User: The target is YwpF-like protein: MKTFKLISLQVVEEDGLKEIALDDGLIINKEDEYSNWLIEAYTDKSYTRYFSDALDQQKELVVQAVITKKENDPAAFVTRVSSIKELENHISVLLEGSLKRTKSDYAELLLDSLLQSGMEGDVLLNEFKTKMKSKPGLAAVKK

The starting antibody Fv is: VH: QVQLQESGPGLVKPSETLSLTCTVSGFSVGEAYSHWVRQAPGKGLEWLGVILLRGIPDYNTPFTSRLTISVDTSKNQFSLKLSSVTAADTAVYYCARADFDVIDHWGQGTLVTVSS VL: EIVLTQSPDFQSVTPKEKVTITCRASQSVGRQLHWYQQKPDQSPKLLIKHATELHSGIPSRFSGSGSGTDFTLTINSLEAEDAATYYCQQNYGSSETFGQGTKLEIK

Every structure and binding outcome here comes from prediction rather than measurement.

The first design is H:E31W, with each chain numbered sequentially, H: and L: marking the heavy and light chains, and target residues unprefixed. H:Glu31 rests against Met1. Would this likely compromise the binder's hold?

Advisor: Yes, it is predicted to compromise it severely. No reliable bound arrangement emerges, perhaps because the bulky indole fits poorly beside Met1. The start remains the incumbent.

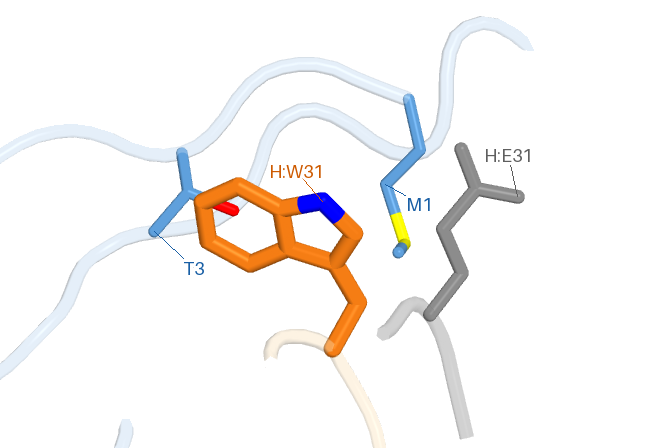
H:E31W near Met1 and Thr3, with the old side chain gray, the new one orange and target residues blue. Here and below, any dashes link polar atoms that lie close in one sampled model; the discussion ignores those that don't recur across predictions.

User: H:Phe100 touches Met1, Ile28 and Leu38, and L:Gln32 touches Leu55 and Ser83. Describe the change in predicted affinity from H:F100Y + L:Q32M.

Advisor: It falls sharply, with no dependable placement of the antibody. A hydroxyl may be unwelcome among the phenylalanine's nonpolar neighbors, but either substitution could be responsible.

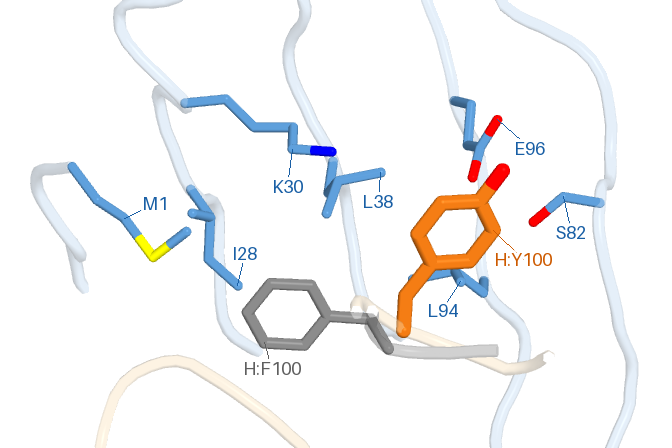
H:F100Y overlaid on the incumbent's pose, near Met1, Ile28 and Leu38.

User: Does H:E31V + L:Q32Y strengthen binding? The glutamate meets Met1, and the glutamine meets Leu55 and Ser83.

Advisor: No, predicted binding gets much weaker. The complex is too uncertain for contacts to explain the loss or separate the substitutions.

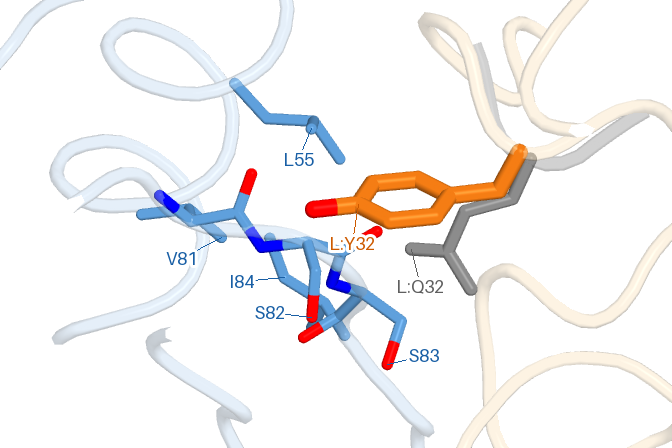
L:Q32Y overlaid on the incumbent's pose, near Leu55, Ser82 and Ser83.

User: H:Arg54 lies against Leu26 and salt-bridges Asp24, while L:Glu96 pairs with Lys85. Would H:R54T + L:E96D likely loosen the hold?

Advisor: Unlikely; the predicted hold stays about the same, so the incumbent stands. H:Thr54 touches Asp24, Gly25 and Leu26, and its backbone hydrogen-bonds to Glu40, possibly offsetting the lost salt bridge. L:Asp96 still pairs with Lys85.

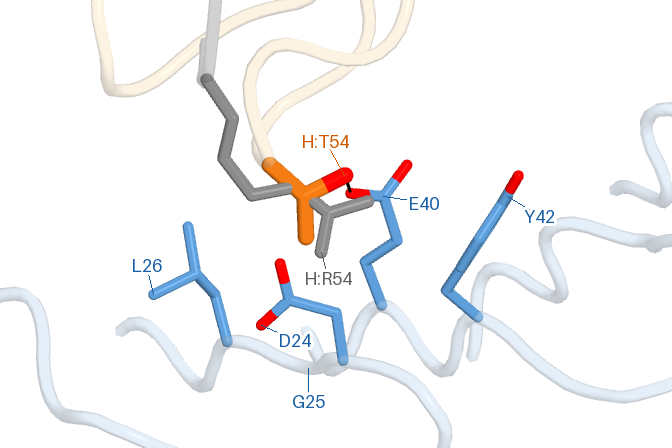
H:R54T near Asp24, Gly25, Leu26 and Glu40.

User: H:Leu53 sits against Ile28. How does predicted affinity change with H:L53Y?

Advisor: It drops steeply, and the antibody finds no convincing position. The space beside Ile28 may suit leucine but not a longer, rigid side chain.

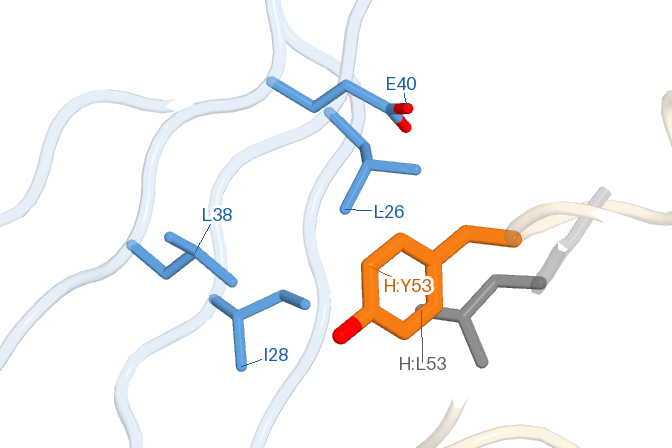
H:L53Y near Leu26, Ile28, Leu38 and Glu40.

User: L:Tyr92 only grazes Ser52, Ile84 and Lys85. Does L:Y92R strengthen binding?

Advisor: Yes, predicted binding strengthens greatly, and this becomes the incumbent. L:Arg92 hydrogen-bonds to Ser52 and leans on Ile84, although H:Asp99 loses its salt bridge to Lys30. The flexible arginine probably reaches a surface that the ring could not engage.

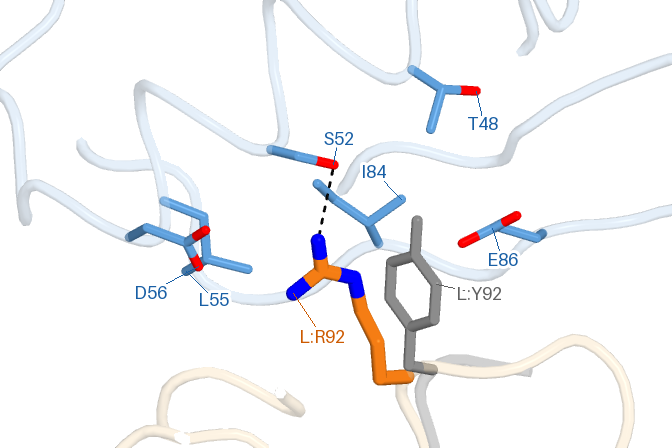
L:Y92R near Ser52, Asp56 and Ile84.

User: L:Gly93 brushes Lys85 and Glu86, and L:Ser94 makes a backbone-to-backbone hydrogen bond with Glu86. Would L:G93D + L:S94H likely compromise the hold?

Advisor: Yes, the modelled hold weakens, and neither is kept. Both new residues hydrogen-bond to Lys85 through their backbones, the Glu86 bond persists, and H:Asp101 meets Ser83. These gains do not explain the decline; an added acid near Glu86 or lost glycine flexibility might.

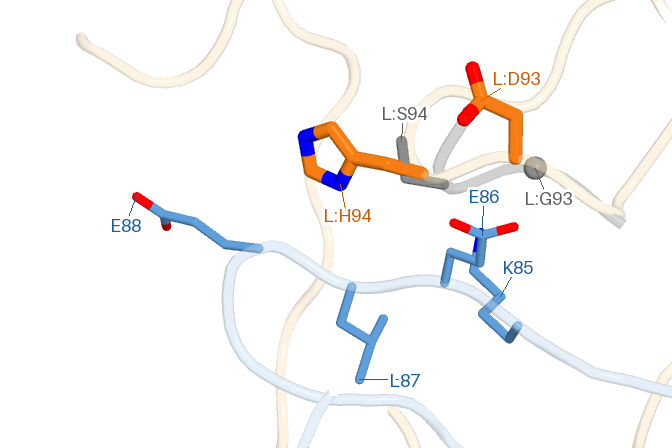
L:G93D + L:S94H near Lys85, Glu86, Leu87 and Glu88.

User: H:Asp58 touches Leu87 and salt-bridges Lys85. Describe the change in predicted affinity from H:D58V.

Advisor: It holds steady, leaving the incumbent in place. Valine keeps only the Leu87 contact. New light-chain contacts with Ile84, Lys85 and Glu86 may make up for the missing charge pair.

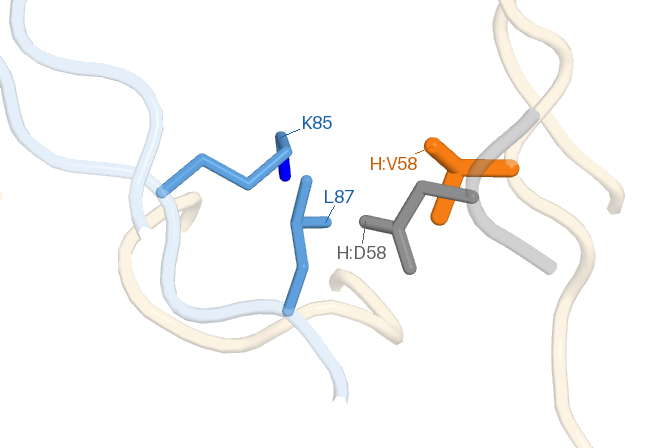
H:D58V beside Lys85 and Leu87.

User: H:Val50 scarcely reaches Lys85. Does H:V50I strengthen binding?

Advisor: No, predicted binding stays about the same, and valine is retained. The larger isoleucine does rest against Lys85, but this small nonpolar contact apparently adds little.

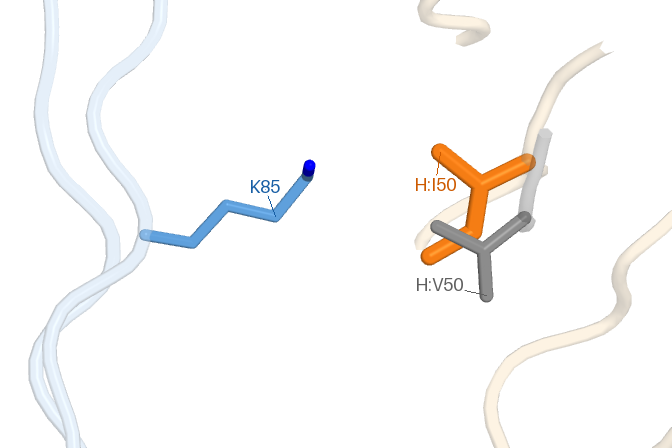
H:V50I beside Lys85.

User: H:Glu31 contacts Met1, and H:Asp58 contacts Lys85 and Leu87. Is H:E31S + H:D58S likely to weaken the hold?

Advisor: Yes, the computed hold weakens, so the incumbent stays. Both serines barely reach those partners. H:Asp99 regains Lys30 and the L:Ser94 backbone switches from Glu86 to Lys85, while L:Arg92 leaves Ile84. Shortening both side chains may sacrifice too much packing, though their separate effects are unclear.

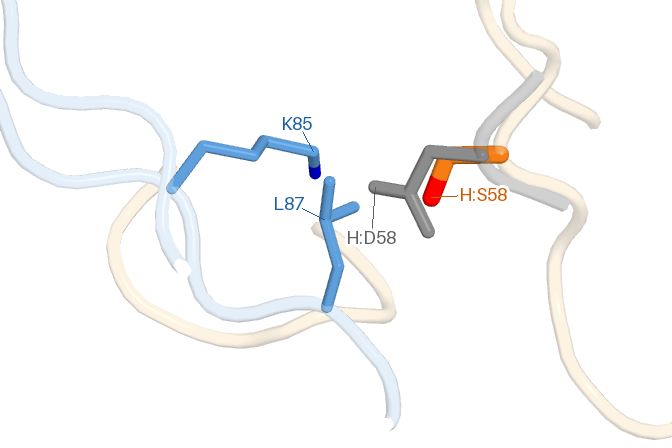
H:D58S beside Lys85 and Leu87.

User: H:Tyr33 lies against Glu40 and hydrogen-bonds to it. What happens to predicted affinity with H:Y33K?

Advisor: It changes little, and tyrosine stays. H:Lys33 salt-bridges Glu40, suggesting that one polar partner for this acid can replace another. Elsewhere, packing is gained at Lys30 and Ile84 and lost between H:Leu52 and Lys85.

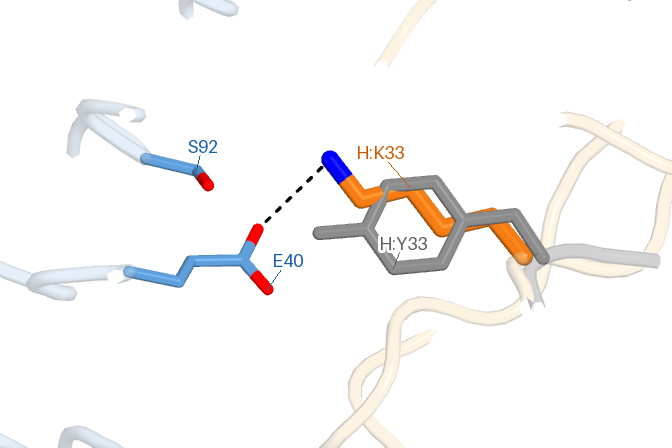
H:Y33K near Glu40 and Ser92.

User: H:Glu31 touches Met1, while H:Arg54 pairs with Asp24 but sits near the positive Lys5. Does H:E31S + H:R54I strengthen binding?

Advisor: Yes, predicted binding strengthens, and both carry forward. H:Ser31 still touches Met1. H:Ile54 nestles against Asp24, Gly25, Glu40 and Tyr42, its backbone hydrogen-bonding to Glu40. H:Tyr33 gains Leu94, H:Leu53 trades Leu26 for Ile28 and Leu38, and H:Phe100 leaves Ile28. Closer packing and relief of the Lys5 repulsion plausibly help, but neither substitution is isolated.

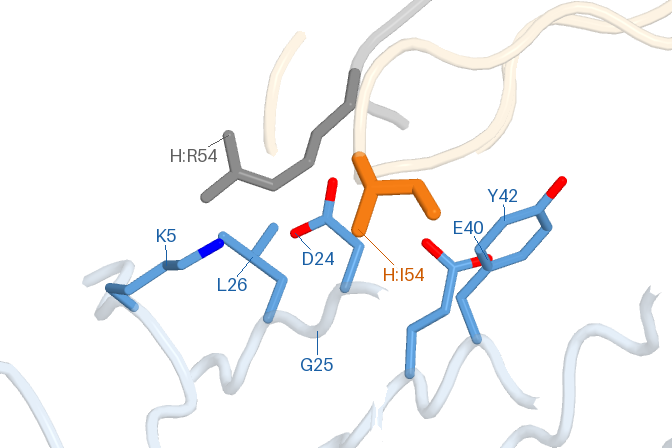
H:R54I near Lys5, Asp24, Glu40 and Tyr42.

User: H:Ser31 meets Met1; L:Gln32 touches Leu55, Ser83 and Ile84, hydrogen-bonding to the Ile84 backbone. Would H:S31K + L:Q32R likely compromise the hold?

Advisor: Yes, a large loss is predicted, and the pair is dropped. No trustworthy complex emerges. Long, positive side chains may fit poorly at either site or both.

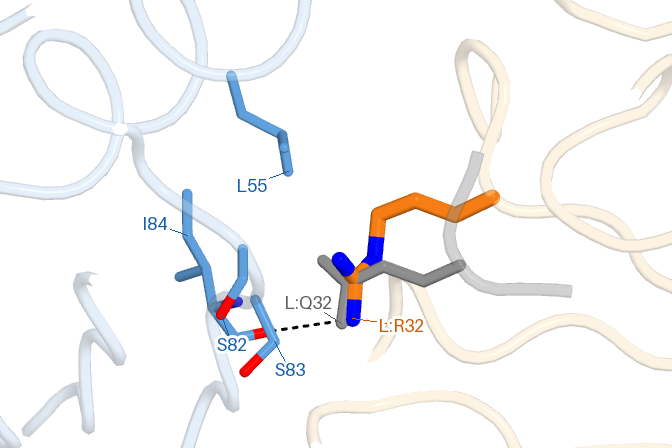
L:Q32R near Leu55, Ser83 and Ile84.

User: H:Ile54 contacts Asp24, Gly25, Glu40 and Tyr42. Describe the change in predicted affinity from H:I54Y.

Advisor: It falls a long way, so isoleucine stays. H:Tyr54 lies along Asp24, Gly25 and Leu26 and hydrogen-bonds to the Gly25 and Leu26 backbone, but abandons Glu40 and Tyr42. Among other shifts, H:Tyr33 loses Ser92 and Leu94, and H:Leu53 moves from Ile28 to Leu26. The ring may displace its neighbors at a cost the new bonds cannot repay.

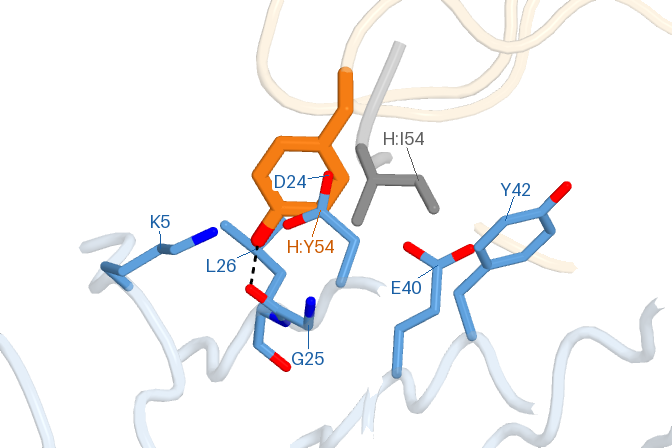
H:I54Y near Asp24, Gly25, Leu26 and Glu40.

User: H:Ser31 touches Met1, and L:Gln32 touches Leu55, Ser83 and Ile84. Does H:S31E + L:Q32N strengthen binding?

Advisor: Yes, modelled binding strengthens, making this the incumbent. The restored H:Glu31 meets Met1, and L:Asn32 hydrogen-bonds to the Ser82 backbone. L:Arg92 exchanges Ile84 and Glu86 for Leu55. H:Asp101 reaches Ser82 but nears the target's negative Glu96, and H:Asp58 loses its Lys85 salt bridge. The shorter amide may let nearby loops settle closer, though the glutamate could also contribute.

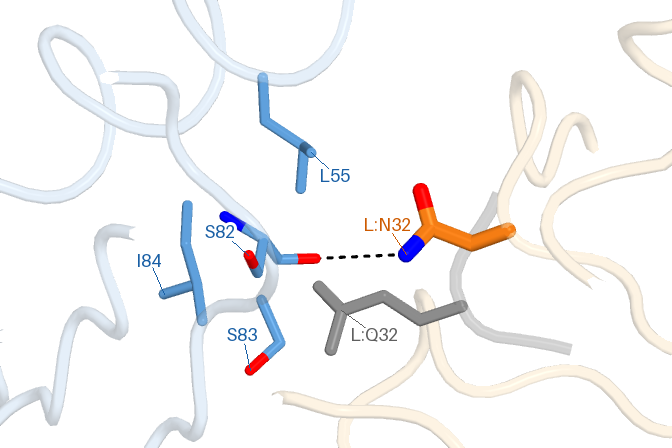
L:Q32N near Leu55, Ser82, Ser83 and Ile84.

User: Which design ranks highest, and what does this target want from a binder?

Advisor: The best carries H:R54I + L:Q32N + L:Y92R and is predicted to bind far better than the start: VH: QVQLQESGPGLVKPSETLSLTCTVSGFSVGEAYSHWVRQAPGKGLEWLGVILLIGIPDYNTPFTSRLTISVDTSKNQFSLKLSSVTAADTAVYYCARADFDVIDHWGQGTLVTVSS VL: EIVLTQSPDFQSVTPKEKVTITCRASQSVGRNLHWYQQKPDQSPKLLIKHATELHSGIPSRFSGSGSGTDFTLTINSLEAEDAATYYCQQNRGSSETFGQGTKLEIK

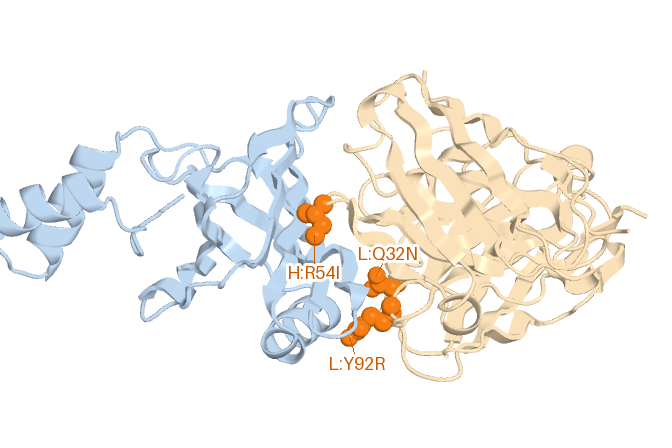
The final complex, with the target pale blue, the binder pale orange and side chains differing from the start as orange spheres.

The predictions favor aliphatic side chains at H:53 and H:54, with leucine against Ile28 and Leu38, isoleucine against Asp24, Gly25 and Tyr42, and both backbones bonding to Glu40. That acid also takes a polar partner at H:33, either tyrosine or lysine. H:Phe100 supplies a nonpolar ring beside Lys30 and Leu38.

On the light chain, arginine at L:92 has the clearest support, and it ends up against Leu55 and salt-bridged to Asp56. A small amide appears to suit L:32. H:Asp99 and L:Glu96 pair with Lys30 and Lys85 respectively, whereas the H:Asp58 salt bridge seems dispensable.

The predictions disfavor tryptophan at H:31 and tyrosine at H:53 or H:54. With less certainty, because these come only in pairs, they also argue against methionine, tyrosine or arginine at L:32, valine or lysine at H:31, tyrosine at H:100, serine at H:58, and L:G93D + L:S94H.